# Mutational analysis of a minibinder against a TerB family protein

The target was a TerB family tellurite resistance protein from a Saprospirales bacterium, possibly a single domain of it.

Target sequence: MLKLTSKQREKLLEAIPLIAVYVAFADGSLDRKEVDSAKRIANLRRFSPVKEAEIRKYYNEALESFDDRFYRLVAALPEDNDERTQILESRLEEVNTIIQSVNPFLRHKLIQSFLSFAQHVAKAEGTFLGMGGIGPAQASAMKLKMFTDSESL

Starting binder sequence: SEEERKERLKQFFRILLRDPPGPLREIVEALKNNYGVEKGSSFLDFLEKFEDELEGFEEFKEEYKEYEEDYLEAFREVLEELRQ

Here is the predicted structure of the unmutated complex.
């Protein structure tokens, strides 16, 4: 996150509302409860005792802009679910390009936090035993396949 | 600084206990309903209930072992705030 331009940083901050919408809308309808629960995870990360200061700062800035970015994003998306998904994936691919210039340690930590955030969006309504668990479209979306983590090796 | 770290830890617990993420809500509510009584339980046992839900759990355990009193103090202070 050091050495990013202001424009690159702004795109990186878009990742959180993009992931929230991408996962929450994956089955064709947006559940505000999933998004609200996910915001609480981001809020915890602002003060995490175990995350790096740069990661805490990232989540603080992302949360400050979340509602505005989220509202504008949802208002701009098409009604067709396949078109929405393609747009969201394309924008997340742009985020992945930017995150590749972040140092490998912070990149790994940030991508792990994105995956965990996506899982919380998908899990907002409880356990699998209640059969209100994660649907197939959300399960695929939360994998965030467009992100490349080079920490392996 | 030590003061900044302690204040961050209290803020973390305030958010966790007052406005928990959906998957953690039932566990947090159960803890709030049992505050003041911890039969055979330690704070680490409480944290282990969050293992799959608390990102960075292993790092959290290592931090807790090093700063045990700070964690317990911050946690108890926030629980007391919530009881009011």
């Amino acid at each position: 996150m050091l050495k990013l331009t202001s424009k690159q940083r702004e795109k990186l901050l878009e990742a959180i509302p993009l992931i929230a919408v991408y996962v929450a809308f994956a089955d064709g309808s947006l559940d505000r409860k999933e998004v609200d629960s996910a915001k609480r995870i981001a809020n915890l990360r602002r003060f995490s005792p175990v995350k790096e200061a740069e990661i805490r700062k990232y989540y603080n800035e992302a949360l400050e802009s979340f509602d505005d970015r989220f509202y504008r994003l949802v208002a701009a998306l098409p009604e067709d679910n396949d078109e929405r998904t393609q747009i969201l994936e394309s924008r997340l691919e742009e985020v992945n390009t930017i995150i590749q210039s972040v140092n490998p340690f912070l990149r790994h930590k940030l991508i792990q936090s994105f995956l965990s955030f996506a899982q919380h969006v998908a899990k907002a309504e409880g356990t699998f035993l209640g059969m209100g668990g994660i649907g197939p479209a959300q399960a695929s979306a939360m994998k965030l396949k467009m992100f490349t983590d080079s920490e392996s090796l | 600084s030590e003061e900044e770290r302690k204040e961050r830890l209290k803020q973390f617990f305030r958010i966790l206990l007052r406005d928990p993420p959906g998957p953690l809500r039932e566990i947090v509510e159960a803890l709030k309903n049992n505050y003041g009584v911890e039969k055979g339980s330690s704070f680490l046992d409480f944290l282990e209930k969050f293992e799959d839900e608390l990102e960075g759990f292993e790092e959290f355990k290592e931090e807790y072992k090093e700063y045990e009193e700070d964690y317990l103090e911050a946690f108890r202070e926030v629980l007391e705030e919530l009881r009011q």

All structures and binding outcomes described here were computed predictions, not experimental measurements.

## 1. Arg8Leu and Arg25Glu

In the binder, Arg8 lay against target Arg56 and Arg25 sat near target Arg40, both like-charge pairings. With these mutations in place, the binder was predicted to fall far short of the starting design. No reliable binding arrangement emerged, so the contacts could not explain why removing apparent repulsions did not help.

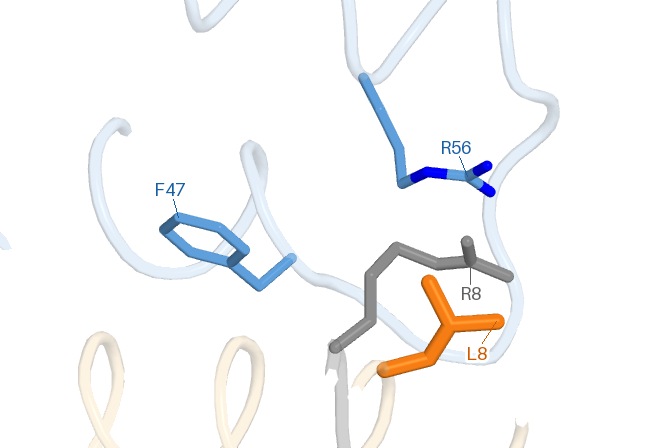
Arg8Leu overlaid on the earlier pose near Phe47 and Arg56, with the old side chain gray, the new one orange and target residues blue. Throughout, dashed lines are the polar contacts of just the one model drawn; some don't hold up in repeat predictions, and the text doesn't count them.

## 2. Pro20Arg, Glu53Gln and Glu59Arg

Pro20 grazed target Arg40, Glu53 grazed target His120 and Lys123, and Glu59 touched target Val50 while forming a salt bridge with Lys109. The computed verdict was greatly reduced binding. The mutant had no dependable pose, but each mutation added net positive charge near basic target residues, suggesting repulsion.

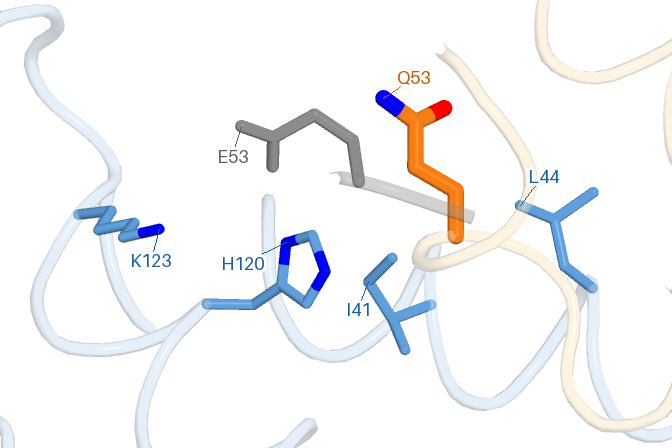
Glu53Gln overlaid on the earlier pose, with target Ile41, Leu44, His120 and Lys123.

## 3. Leu16Tyr and Glu55Asn

Leu16 rested on target Leu44. Glu55 formed salt bridges with target Arg45 and Lys51, hydrogen-bonded to the Ser113 backbone and touched Ser116. This mutant looked like a step backward in the prediction. Its placement was uncertain, although neutral asparagine could not have kept the salt bridges, and tyrosine may have crowded Leu44.

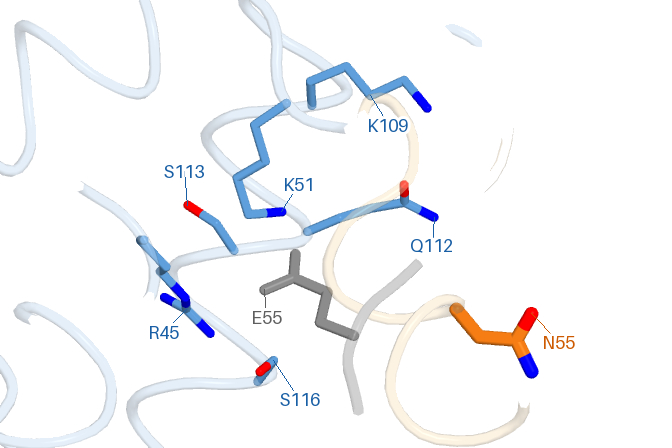
Glu55Asn overlaid on the earlier pose, with target Arg45, Lys51, Lys109 and Ser113.

## 4. Arg8Lys, Leu16Arg and Glu63Ser

Arg8 contacted target Arg56, Leu16 met target Leu44, and Glu63 brushed target Pro49 and Val50. With all three replaced, the modelled binder greatly underperformed the working design, still the starting sequence. No clear pose resulted. Placing a charge against hydrophobic Leu44 was a plausible cause, though not isolated.

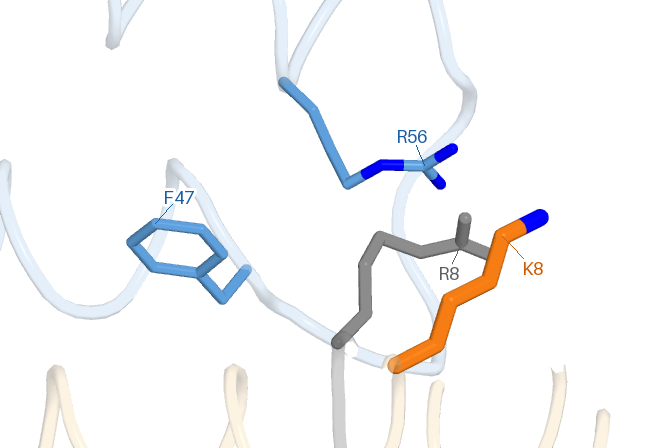
Arg8Lys overlaid on the earlier pose, with target Phe47 and Arg56.

## 5. Phe12Val and Pro23Ser

Phe12, in the binder's first helix, nestled against target Leu44, Phe47, Ser48 and Pro49, while Pro23 touched target His120. The predicted verdict was much weaker binding. The complex was poorly defined, but valine was probably too small to cover the surface that the aromatic ring had spanned.

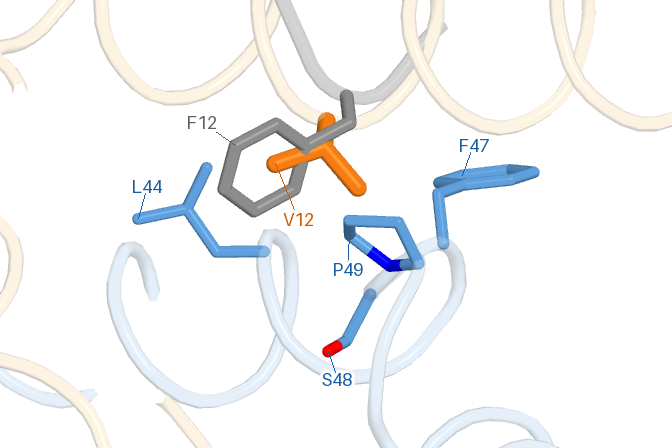
Phe12Val overlaid on the earlier pose, with target Leu44, Phe47, Ser48 and Pro49.

## 6. Gln11Glu, Phe12Arg and Arg25Glu

Gln11 leaned on target Phe47, Phe12 covered the adjoining patch, and Arg25 lay near target Arg40. The mutant looked like a large step backward in the model. It found no convincing pose, perhaps because burying charges against a largely nonpolar patch is costly.

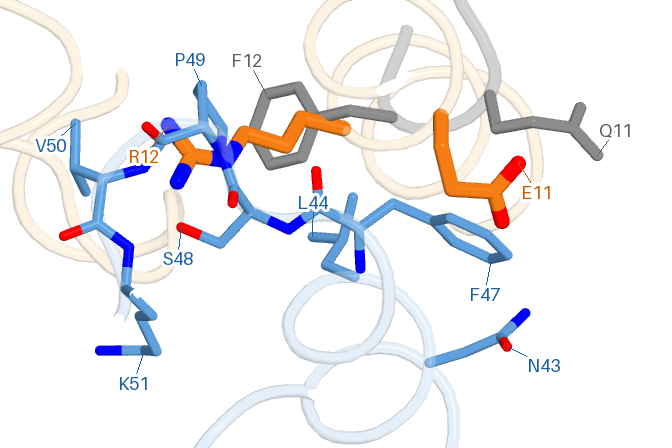
Phe12Arg and Gln11Glu overlaid on the earlier pose, with target Leu44, Phe47 and Pro49.

## 7. Gln11Asn and Pro23Asp

Gln11 touched target Phe47, and Pro23, at the start of the second helix, touched target His120. With both mutations in place, the binder was predicted to outbind the working design, and replaced it.

Asn11 kept the Phe47 contact, while Asp23 hydrogen-bonded to His120 and reached target Lys123. Binder Pro20 gained a backbone hydrogen bond with target Arg40, which lost its salt bridge to binder Asp19. An acid plausibly suited the His120 and Lys123 surface, although neither mutation was tested alone.

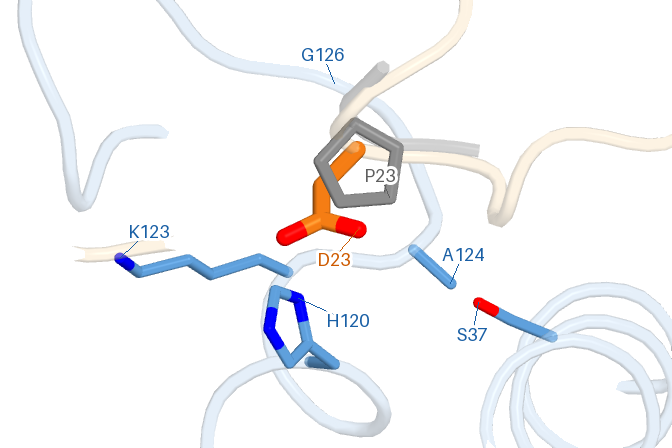
Pro23Asp, with target His120 and Lys123.

## 8. Pro21Ala and Leu24Tyr

The loop residue Pro21 lay against target Arg40, Ile41 and Leu44, and Leu24 met target His120. The computed verdict was sharply reduced binding. No pose was trustworthy; alanine may have loosened the loop, or tyrosine may have been too bulky.

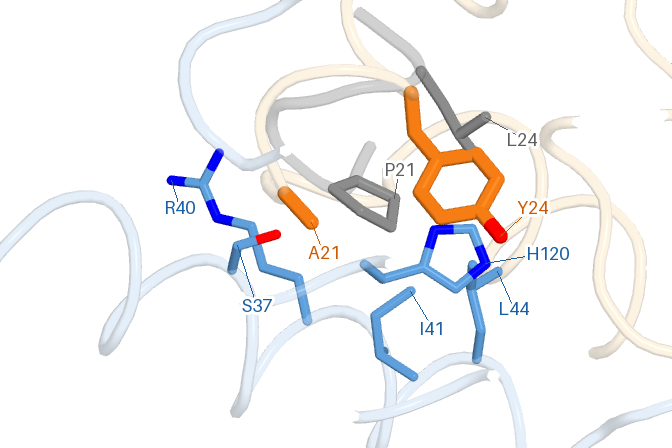
Pro21Ala and Leu24Tyr overlaid on the earlier pose, with target Arg40, Ile41, Leu44 and His120.

## 9. Arg8Lys, Phe12Met and Leu16Val

Along the first helix, Arg8 now touched target Phe47 and Arg56, while Phe12 and Leu16 shared target Leu44. In the prediction, this mutant was a major setback. Its position was unresolved, suggesting that similar charge and hydrophobicity were insufficient without matching shape.

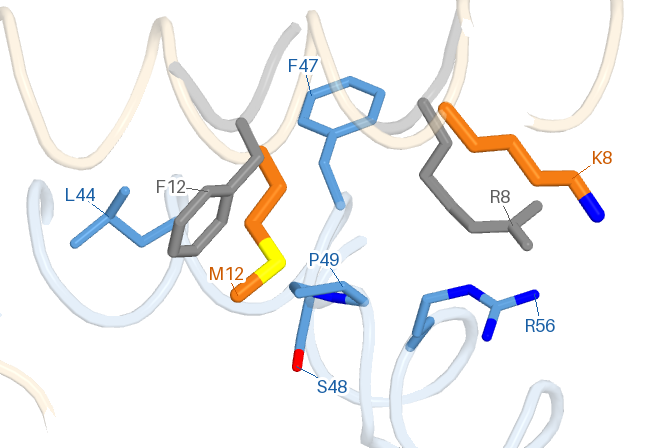
Phe12Met and Arg8Lys overlaid on the earlier pose, with target Leu44, Phe47, Pro49 and Arg56.

## 10. Leu16Ile and Pro21Ala

Leu16 and Pro21 both contacted target Leu44, with Pro21 also reaching Arg40 and Ile41. Carrying these mutations, the binder was expected to bind far less well than the working design. No reliable complex formed. Isoleucine's branching near the backbone or the loss of proline's rigidity may have disturbed the fit.

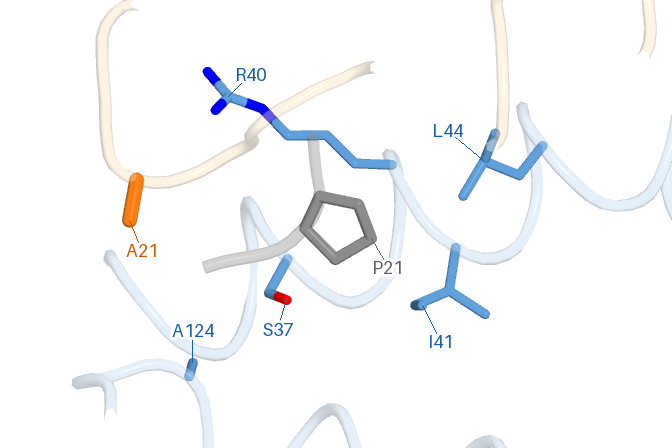
Pro21Ala overlaid on the earlier pose, with target Arg40, Ile41 and Leu44.

## 11. Leu16Gln and Tyr71Phe

Leu16 sat on target Leu44, and Tyr71, in the sixth helix, on target Pro49. The modelled verdict was greatly weakened binding. The pose was indeterminate. Phenylalanine preserved the ring, making polar glutamine beside Leu44 the likelier, though unproven, cause.

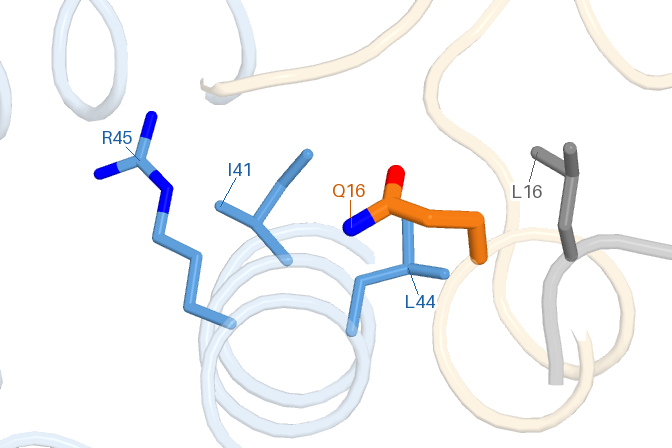
Leu16Gln overlaid on the earlier pose, with target Ile41, Leu44 and Arg45.

## 12. Leu9Pro and Gly22Lys

Leu9 touched target Pro49, and the backbone of loop residue Gly22 hydrogen-bonded to target Ser37. The mutant looked far poorer in the prediction. It had no credible pose. Proline probably disrupted the first helix, and lysine may have been repelled by target Arg40.

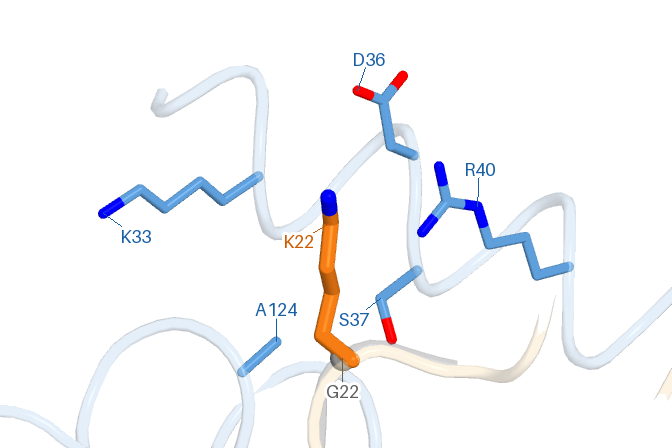
Gly22Lys, with target Lys33, Asp36, Ser37 and Arg40.

## 13. Arg8Pro, Phe12Leu and Glu53Asn

Arg8 met target Phe47 and Arg56, Phe12 covered the patch around Phe47, and Glu53 touched target His120. With these mutations, predicted binding fell far below that of the working design. No firm placement emerged; a helix-breaking proline, a lost ring and a lost charge were all possible causes.

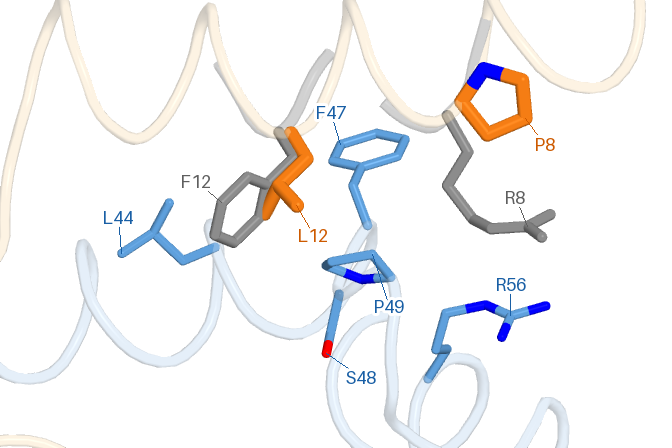
Phe12Leu and Arg8Pro overlaid on the earlier pose, with target Leu44, Phe47, Pro49 and Arg56.

## 14. Arg8Glu, Gly56Asp and Glu59Asp

Arg8 lay against target Phe47 and Arg56, binder Gly56 skimmed target Val50, and Glu59 contacted Val50 and paired with target Lys109. The computed verdict was essentially unchanged binding, and the working design was retained.

Glu8 made only slight contact. Binder Asp56 gained a salt bridge with target Lys51, while the shorter Asp59 kept Val50 but lost Lys109. Backbone hydrogen bonds also rearranged, notably around target Arg40. Gains and losses may have cancelled, and arginine was evidently not essential at position 8.

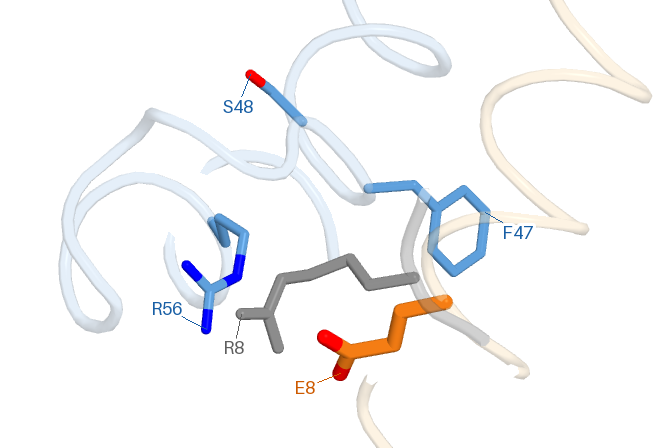
Arg8Glu, with target Phe47, Ser48 and Arg56.

## 15. Asp19His and Glu59Met

Asp19 only grazed target Arg40, whereas Glu59 touched target Val50 and formed the Lys109 salt bridge. The model rated this mutant a large step backward. Its pose was unreliable, but removing two acids facing basic residues probably weakened electrostatic attraction.

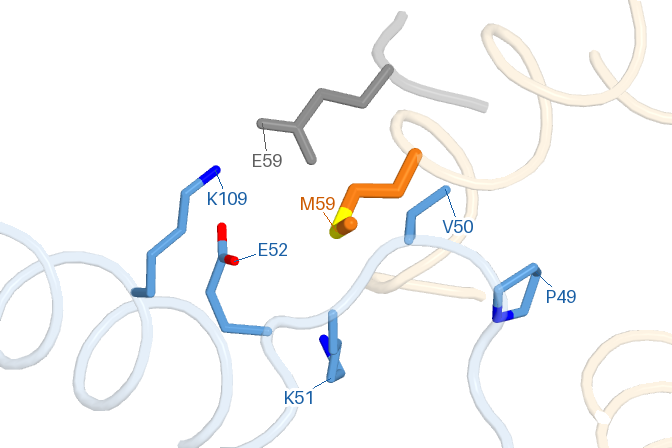
Glu59Met overlaid on the earlier pose, with target Val50, Lys51 and Lys109.

## 16. Arg25Asp and Glu53Ile

Arg25 sat near target Arg40, and Glu53, in the fourth helix, touched target His120. With both replaced, the binder was predicted to underperform the working design.

Asp25 made no lasting target contact. Ile53 kept the His120 contact and added a backbone hydrogen bond to it, but binder Glu55 lost a hydrogen bond to target Ser116. That loss, or removing an acid from this basic region, may have outweighed the gain.

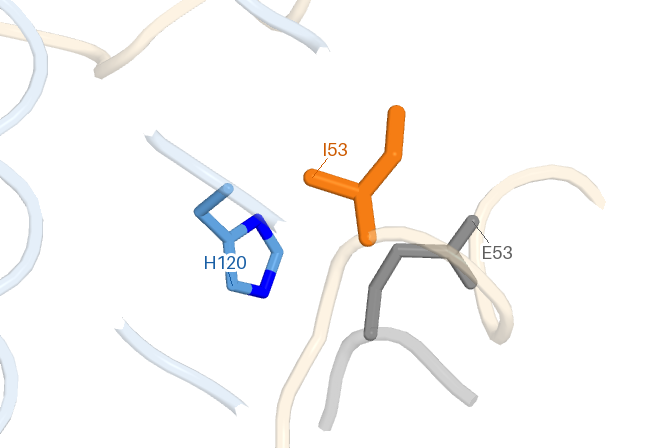
Glu53Ile, with target His120.

## 17. Glu63Asp and Tyr67Asn

Glu63, in the fifth helix, brushed target Pro49, while the loop residue Tyr67 had no persistent target contact. The predicted verdict was improved binding, and this mutant became the working design.

Asp63 settled against target Val50, and Asn67 stayed off the interface. Target Arg40 exchanged its contacts with binder Pro20 and Pro21 for backbone hydrogen bonds with Ile15 and Leu16 and contact with Glu53. Pro21 also left target Ile41. The benefit may have come from this reseating, which could not be assigned to either mutation.

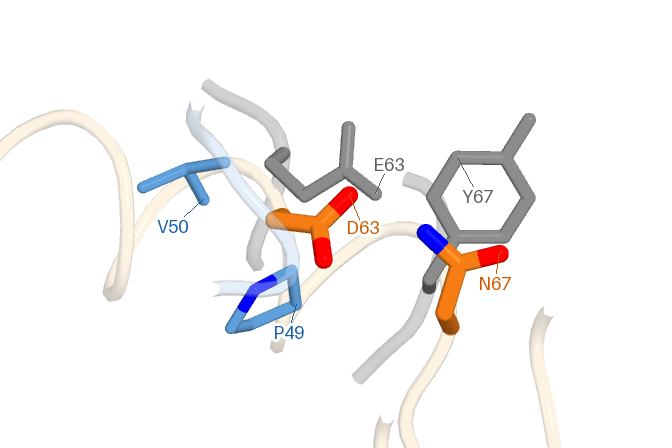
Glu63Asp and Tyr67Asn, with target Pro49 and Val50.

## 18. Glu59Val and Tyr71Trp

Glu59 contacted target Val50 and Lys109, and Tyr71 rested on target Pro49. This mutant looked like a severe regression in the prediction.

Val59 and Trp71 kept the nonpolar contacts, but the Lys109 salt bridge vanished and the binder shifted. Target Arg40 lost its backbone bonds with Ile15 and Leu16 while regaining Asp19's salt bridge and Pro21's contact, and binder Asp52 lost a salt bridge to target Lys123. The missing charge or the larger ring may have displaced the binder.

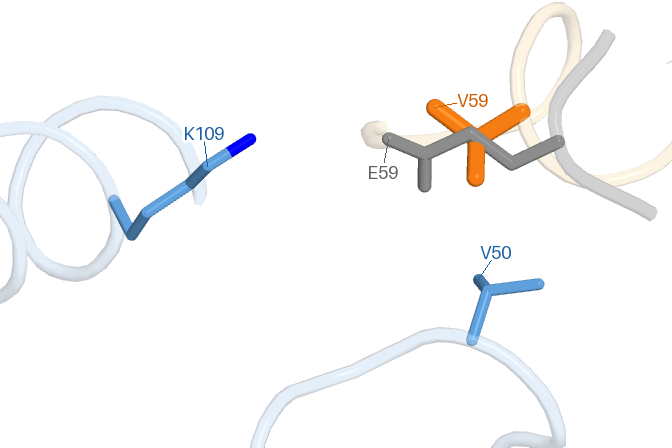
Glu59Val, with target Val50 and Lys109.

## 19. Ile15Val, Asp19Glu and Pro20Ala

Ile15 lay against target Asn43, Leu44 and Phe47. Both it and Asp19 made backbone hydrogen bonds with target Arg40, which Pro20 only skimmed. With these mutations in place, the binder was predicted to outbind the working design, and they were carried forward.

All three new residues kept their predecessors' contacts, and binder Pro21 regained contact with Arg40. So small a change did not clearly explain the improvement.

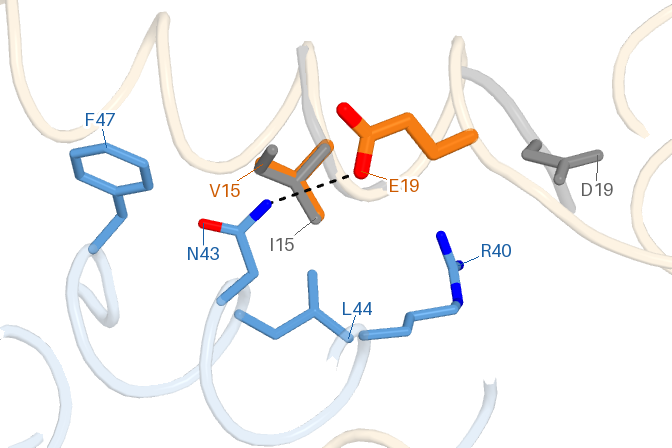
Ile15Val and Asp19Glu, with target Arg40, Asn43, Leu44 and Phe47.

## The resulting design and the target's preferences

Mutant 19 was the best design overall, combining Gln11Asn, Ile15Val, Asp19Glu, Pro20Ala, Pro23Asp, Glu63Asp and Tyr67Asn. It was predicted to bind far better than the starting design, with a confidently modelled interface, although Asp23 was no longer among its main contacts.

Final binder sequence: SEEERKERLKNFFRVLLREAPGDLREIVEALKNNYGVEKGSSFLDFLEKFEDELEGFEEFKEDYKENEEDYLEAFREVLEELRQ

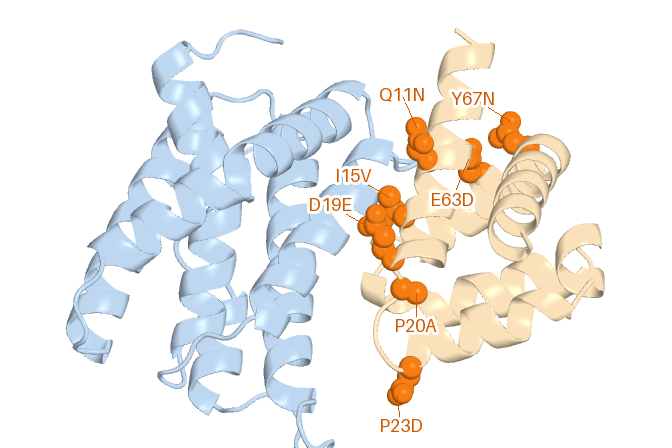
The final complex, with the target pale blue, the binder pale orange and side chains differing from the start as orange spheres.

The predictions favored close nonpolar packing on target Leu44, Phe47, Pro49 and Val50, supplied by binder Leu9, Phe12, Val15, Leu16, Phe60 and Tyr71. Every mutant that altered the aromatic Phe12 or the aliphatic Leu16 fared worse, though always with accompanying mutations.

Around that patch, the predictions favored acids facing the target's basic residues: binder Asp52 with Lys123, Glu53 with Arg40, Glu55 with Arg45 and Lys51, and Glu59 with Lys109. Target Arg40 also engaged the binder's backbone at positions 15, 16 and 19. The models argued against neutralizing or reversing the interface acids, introducing proline into the first helix, replacing Pro21 with alanine, and changing the shape or polarity of residues 12 and 16.